The target is a PEBP family protein: MTLERPIAPDPYELLPTVPSFTLTSDDVQNGEPMDARHAHGSTGGENVSPQLTWSDFPAETKSFTVTCYDPDAPTGSGFWHWVLVNVPVGVTQLPSGAGGAAGTDLGGAFSVRNDYGEQGYGGAAPPPGDRPHRYVFAVHALDVDHLDLTPDASPAYVGFNLTFHTLARAVIRPTYQIKE

The starting design is a 70-residue minibinder: SEQAAFEERQRFYRVVAQQAWKLLQMDLTKKELKYIEKKIYEVLDNMAPDNEYRAENEEIARRLKERIAQ

A model of the two together, with the target as the first chain:
């Protein structure tokens, strides 16, 4: 299904500017299609969050939030695939599948409900025939050791919290497309 | 530069006001409303008295107080 529309802005071009740091992955690369295993089960994927490694964040960092956002989803508000909060500062990498139900012990970190209505990483499911969607993975370095949140917090409310606590952000932007 | 720093502060004030406005349209818990209110007051405390975004943030604070009191 093809839907003609303007390209959505990158969300981090609209928000207050913060310094960047390094984010790499064994599984995904900027501007490149990601493997189908990172797609949602409804599309034949395996719903596996990609491996992430980050470094060079500010010394005063006390925790991280990790997100995956699709600005290209024609929902009127994009699509939040993953919002993992309260990652301890000692954690600087996540293995493949860390966003799953049986994921790794991350010392108090938890995901809020994503836009599928579930805690955790929900894989890519762009409409067949649409142009490639960007899956914006971001690690937000925060000046507090935790955000006072519950799993029922909306991604919008998490974003408001991040606005006041983000010291720096690292981003990697793979794509995904389902051909007709 | 001083102009670039000023422009980033203005962007921050605009973004905060717009985020808070959208959140006020949602069904938020009292705890969430109080957190937002706390942050808006912090913004106002750090904002120059004649800043063009002061009135908007003050209105947001007023609406938050009303909702918390309900």
């Amino acid at each position: 299904m093809t839907l003609e529309r303007p390209i959505a802005p990158d969300p981090y071009e609209l928000l207050p500017t913060v310094p960047s740091f390094t984010l790499t992955s064994d599984d995904v690369q900027n501007g490149e299609p990601m493997d189908a295993r990172h797609a949602h089960g409804s599309t034949g994927g395996e719903n596996v969050s990609p491996q992430l490694t980050w470094s060079d964040f500010p010394a005063e960092t006390k925790s991280f939030t990790v997100t995956c956002y699709d600005p290209d989803a024609p929902t009127g508000s994009g699509f939040w695939h993953w919002v993992l909060v309260n990652v301890p500062v000692g954690v600087t990498q996540l293995p493949s599948g860390a966003g799953g139900a049986a994921g790794t012990d991350l010392g108090g970190a938890f995901s809020v409900r994503n836009d599928y209505g579930e805690q955790g990483y929900g894989g890519a499911a762009p409409p067949p025939g649409d142009r490639p969607h960007r899956y914006v993975f971001a690690v937000h370095a925060l000046d507090v050791d935790h955000l006072d949140l519950t799993p029922d917090a909306s991604p919008a409310y998490v974003g408001f919290n991040l606005t006041f606590h983000t010291l720096a952000r690292a981003v990697i932007r793979p794509t995904y497309q389902i051909k007709e | 530069s001083e102009q670039a720093a000023f422009e980033e502060r203005q962007r921050f004030y605009r973004v905060v006001a717009q985020q808070a406005w959208k959140l006020l349209q949602m069904d938020l818990t009292k705890k969430e409303l109080k957190y937002i209110e706390k942050k808006i007051y912090e913004v106002l405390d750090n904002m120059a008295p004649d800043n063009e975004y002061r009135a908007e943030n003050e209105e947001i604070a007023r609406r938050l107080k009303e909702r918390i009191a309900q």

All structures and binding effects described here are computed predictions, and none has been measured.

We begin with two swaps on the binder, A20→F in helix 1 and Y35→A in helix 2. A20 only grazes the target's F160, while Y35 lies against the target's Y157, F160 and N161 and hydrogen-bonds to N161 and H165. The variant is predicted to bind far worse than its parent, the best design so far. F20 now rests on F160 and a few neighbouring contacts shift, but A35 hardly reaches Y157. Losing the ring at 35 is a plausible cause, although crowding by F20 could contribute. We keep the parent, as we do whenever a step fails to improve on it.

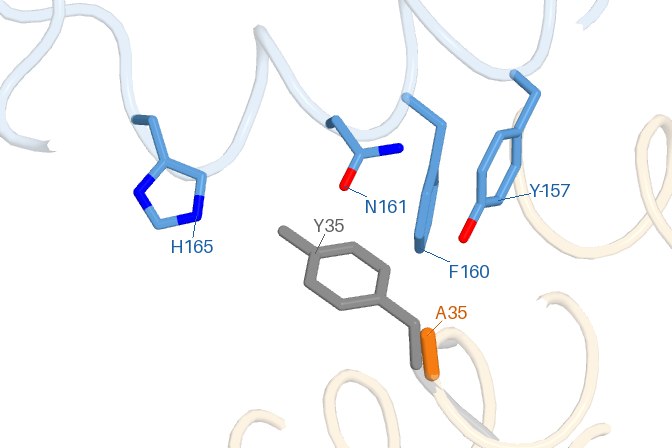
Y35→A beside target Y157, F160, N161 and H165, with the old side chain gray, the new one orange and target residues blue. Throughout, dashed lines are the polar contacts of just the one model drawn; the text follows the consensus of the predictions, so the two can differ.

The next step pairs L23→Y with M26→Y. The binder's L23 sits against the target's A156, Y157 and F160, and M26, in a loop, brushes the target's S154 and A156. In silico, the pair should lower affinity sharply. The variant cannot be placed on the target with confidence, so there are no new contacts to read. Two tyrosines may be too bulky here.

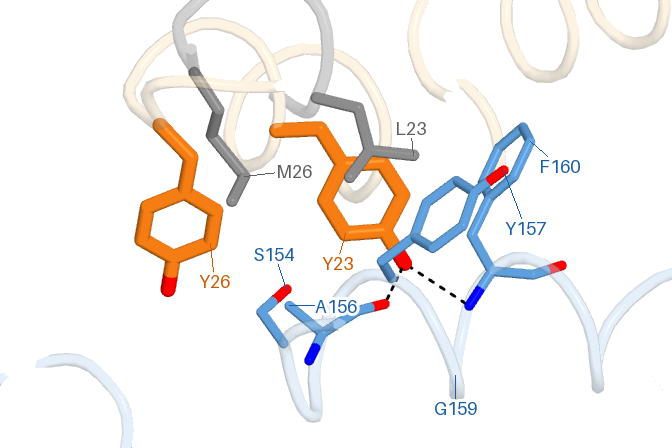
L23→Y and M26→Y beside target S154, A156, Y157, G159 and F160.

Now take R11→F in helix 1 with K39→E in helix 2. R11 skims the target from E13 to P16, and K39 lies on the target's F160 and F164. By prediction, this is likely a large setback. F11 settles onto L14, L15 and P16, and E39 still meets both phenylalanines. However, binder E8 loses its hydrogen bonds to target T17, and binder Y35 loses its bond to target N161. The added nonpolar contact may not repay what is disturbed elsewhere.

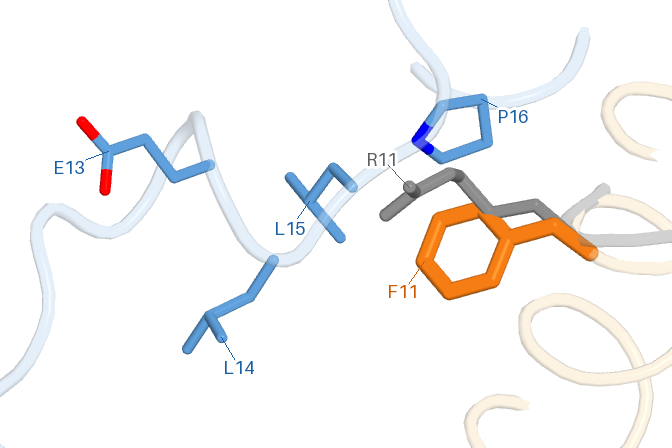
R11→F beside target E13, L14, L15 and P16.

E8→D and E32→K change two of the binder's glutamates. E8, in helix 1, hydrogen-bonds to the backbone and side chain of target T17, while E32, in helix 2, leans on target Y157. Computed binding is far down against the parent. K32 still touches Y157, but D8 scarcely reaches T17. Aspartate is one carbon shorter than glutamate, probably too short for those bonds, though the charge reversal at 32 may also cost something.

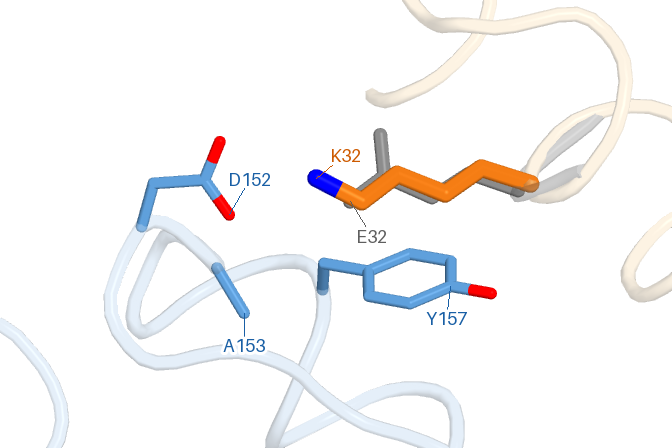
E32→K beside target D152, A153 and Y157.

Y35→F removes just the hydroxyl from the binder tyrosine that hydrogen-bonds to the target's N161 and H165. Predicted affinity comes out about flat. F35 gives up both bonds and keeps its ring against the target's Y157, F160 and N161. This suggests that the ring does the useful work. A hydrogen bond can add little when its partners could bond to water instead.

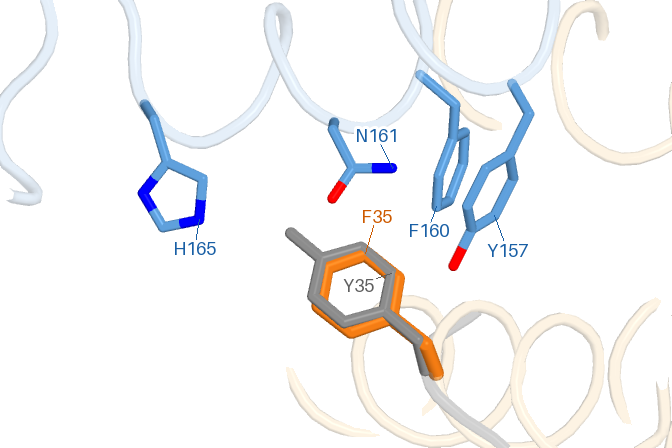
Y35→F beside target Y157, F160, N161 and H165.

Consider N51→D, in a binder loop, with R54→Y, in helix 3. Neither original residue has a lasting contact with the target. The variant is expected to bind about as well as the parent. The replacements also stay clear of the interface, which probably explains the tolerance.

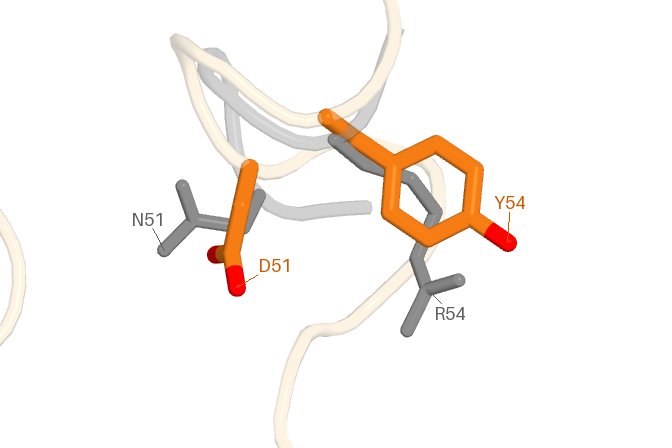
N51→D and R54→Y, with no target residue close enough to be drawn.

The following step makes E32→P and K39→N in helix 2, where E32 touches target Y157 and K39 touches target F160 and F164. The modelled variant probably binds far worse. No reliable bound arrangement emerges. Proline lacks the backbone hydrogen that a helix uses, and asparagine is a poor helix former, so either could unsettle this part of the binder.

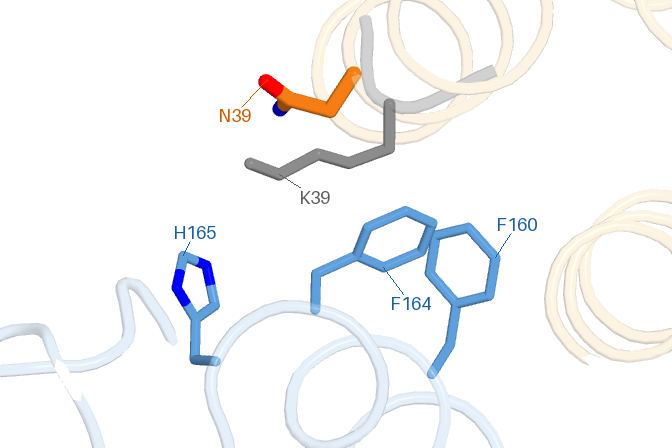
K39→N, with the variant laid onto the parent's pose, beside target F160, F164 and H165.

V15→I comes together with E32→R. The binder's V15, in helix 1, nestles against the target's L15 and P16, and E32 rests on its Y157. In silico, these swaps should reduce affinity greatly. Again the binder's placement is uncertain, so contacts offer no explanation. Both variants with a positive charge at 32 fare very badly, but each carries a second swap that could be responsible.

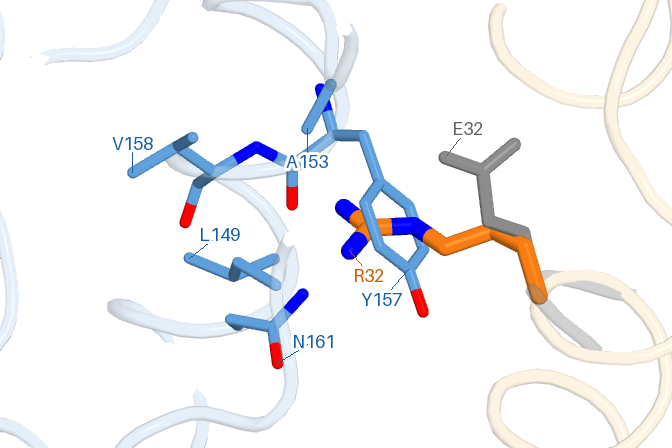
E32→R, with the variant laid onto the parent's pose, beside target L149, A153, Y157, V158 and N161.

Next are F12→L and M26→F. F12, in the binder's helix 1, spans the target's P16, T163 and F164, whereas M26 only just meets the target's S154 and A156. The calculation makes this a likely setback. F26 sits more fully on S154 and A156, but L12 retains only P16. Leucine seems too small to bridge the two stretches of target chain that phenylalanine connects.

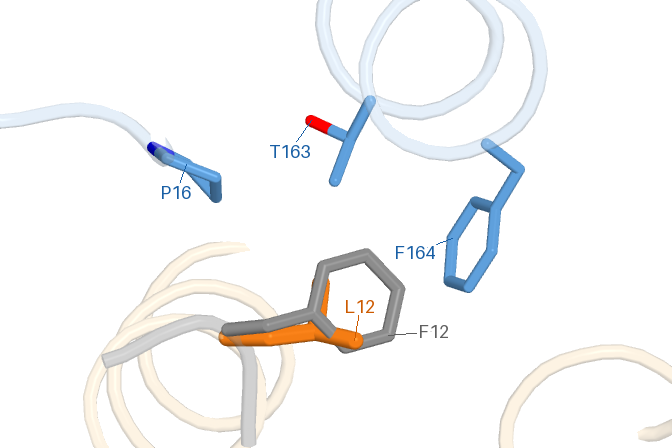
F12→L beside target P16, T163 and F164.

With R11→E and E32→A, we change the binder arginine that skims target E13 to P16 and the glutamate that lies on target Y157. Predicted binding is down relative to the parent. E11 rests on P16 and A32 still touches Y157, but binder E8 again loses its hydrogen bonds to target T17. A new negative charge one helical turn from E8 may push it out of place, although A32 could share the blame.

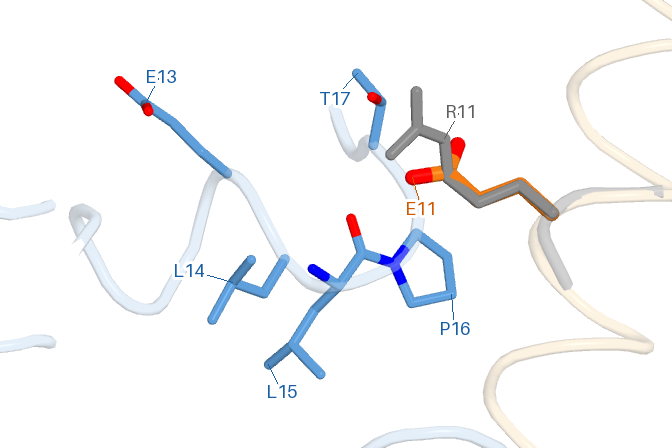
R11→E beside target E13, L14, L15, P16 and T17.

F12→M is a single swap of the binder ring that contacts the target's P16, T163 and F164. Computed affinity registers a drop. M12 reaches all three residues, so the list of partners does not explain it. A flat, rigid ring probably fits against proline and phenylalanine better than a flexible chain does, which also agrees with the leucine result.

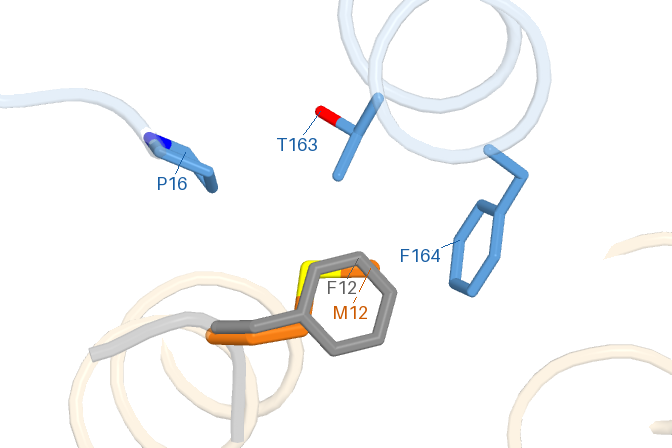
F12→M beside target P16, T163 and F164.

Y35→F now returns alongside E37→Y, also in helix 2. Y35 contacts the target's Y157, F160, N161 and H165, while E37 has no stable partner on the target. This variant should, by prediction, bind more tightly than the parent, and both swaps are carried forward. F35 keeps the ring contacts without the hydrogen bonds, and Y37 stays off the target. Since Y35→F alone is neutral, the gain points to E37→Y, by itself or in combination. The contacts do not show why.

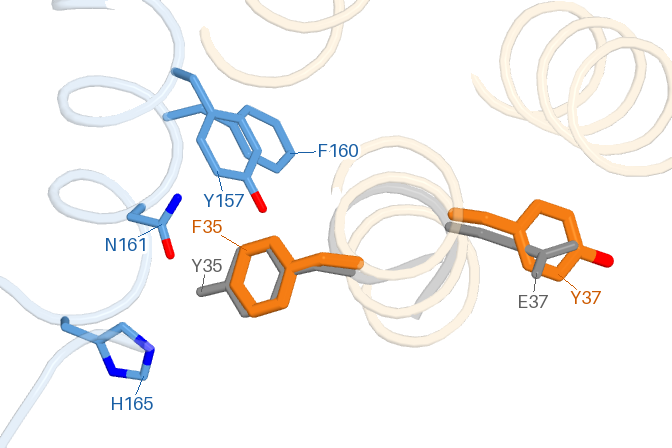
Y35→F and E37→Y, with target Y157, F160, N161 and H165.

On this new parent, the next step makes R11→F and K39→Y. Here R11 lightly touches the target's L15, P16 and T17, and K39 lies across its F160 and F164. The model suggests that the variant binds worse. F11 covers target L14, L15 and P16, and Y39 keeps both phenylalanines while adding contact and a hydrogen bond with target H165. Yet binder E8 loses its bond to the T17 backbone, and binder F35 comes off F160. The new rings may gain their contacts at the expense of more useful ones.

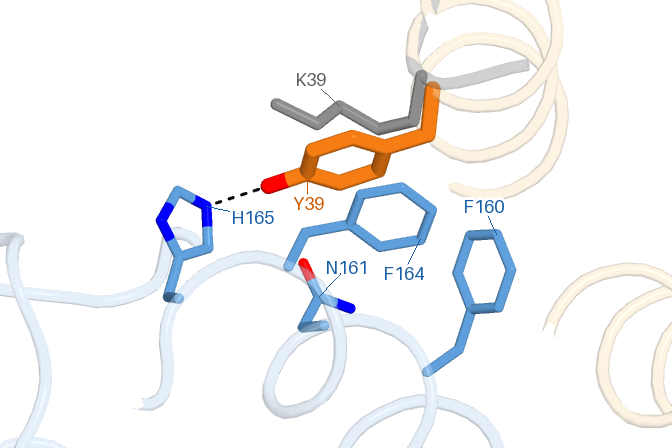
K39→Y beside target F160, N161, F164 and H165.

D50→H alters a binder loop residue that makes no persistent contact with the target. In silico, the swap should leave affinity about unchanged, and it is not kept. H50 does not engage the target either, and the loop appears to accept both side chains.

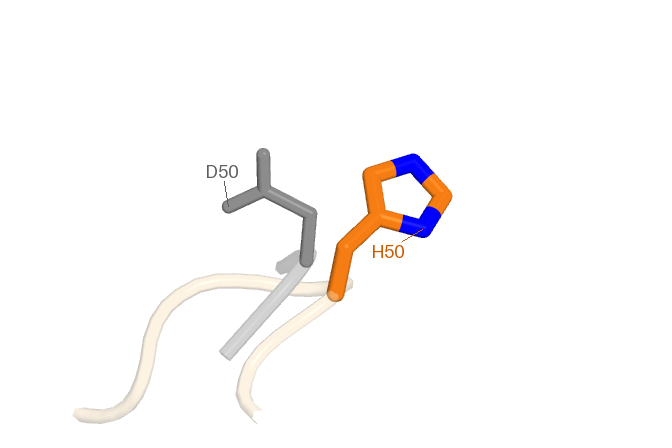
D50→H, with no target residue near enough to be shown.

Its neighbour is changed in P49→K, and this binder proline likewise has no regular contact with the target. The swap is predicted to be a setback. K49 gains no partner, so the interface offers no explanation. Proline restricts the backbone and may help the loop hold the helices in position.

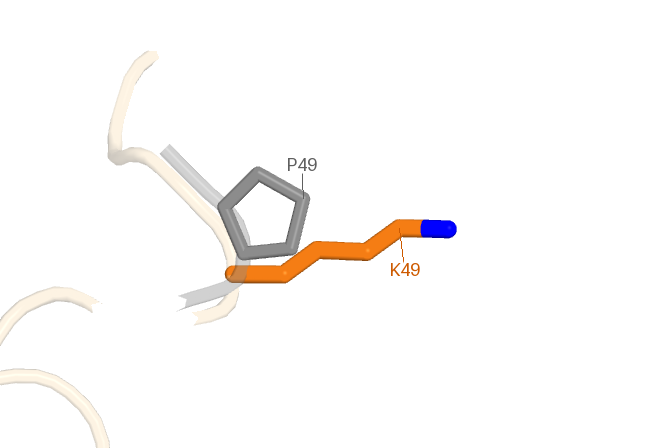
P49→K, with no target residue within drawing range.

Now Y41→Q, in the binder's helix 2, is combined with D50→H. Neither Y41 nor D50 is in sustained contact with the target. Modelled binding is up against the parent, and both swaps are carried forward. Q41 and H50 also remain off the interface. Because D50→H alone changes little, Y41→Q is the likelier source, perhaps with help from H50. An effect on the binder's own fold is possible, but no target contact accounts for the gain.

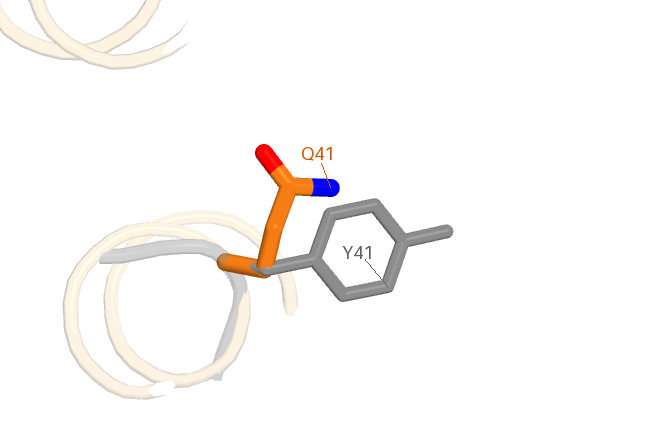
Y41→Q, with no target residue close enough to appear.

Q25→E replaces an amide with an acid in the binder's helix 1, where Q25 has no consistent target partner. Predicted affinity goes up, and the swap is kept. E25 forms no lasting contact either, so the reason is uncertain. The added negative charge might stabilize the binder or act on the target from a distance.

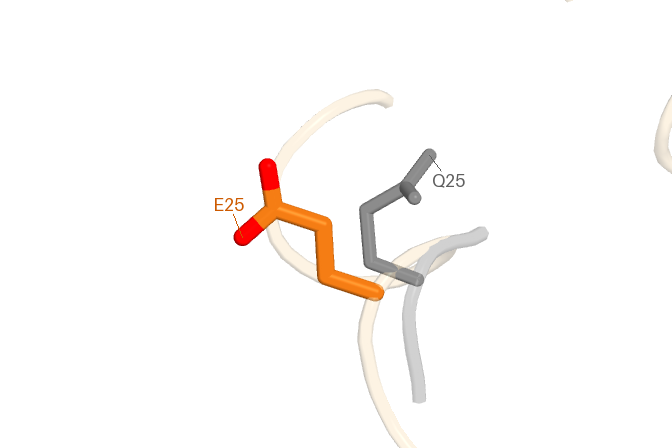
Q25→E, with no target residue near enough to be drawn.

The best design overall carries Q25→E, Y35→F, E37→Y, Y41→Q and D50→H, and is predicted to bind far better than the start, with a confidently modelled interface.

Its sequence is: SEQAAFEERQRFYRVVAQQAWKLLEMDLTKKELKFIYKKIQEVLDNMAPHNEYRAENEEIARRLKERIAQ

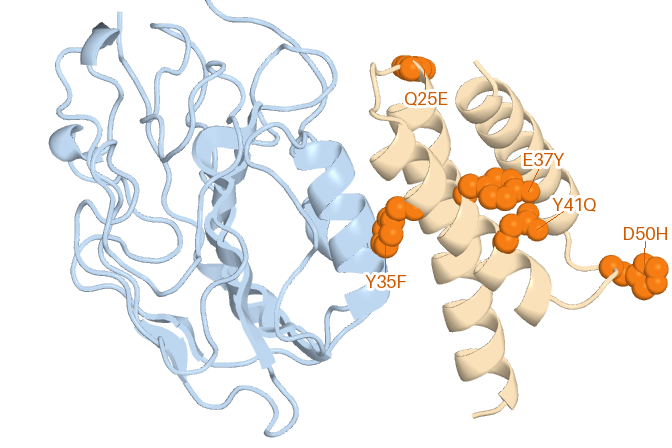
The whole final complex, with the target pale blue, the binder pale orange and the side chains that differ from the start as orange spheres.

For this target, the predictions favor two binder helices covering a largely nonpolar surface made of the target's L15, P16, Y157, F160 and F164. Binder position 12 does best with phenylalanine, bridging target P16 and F164, and position 35 appears to need a ring but no hydroxyl. The binder's aliphatic V15, V16, L23, I36 and V43 fill in around them, along with the long side chains of E32 and K39. Polar contacts complete the interface: binder E8 bonds to target T17, binder R11 to the backbone of target E13, and binder Q19 to target T163, while binder K31 forms a salt bridge with target D148.

The predictions argue against methionine at binder position 12 and lysine in place of P49. Less firmly, since the evidence comes from paired swaps, they discourage shortening E8, removing the ring at 35, adding rings at 20, 23 or 26, and replacing R11, E32 or K39, even when the replacement gains contacts. They favor preserving the contact face and adjusting positions off it, here with glutamate at 25, tyrosine at 37 and glutamine at 41.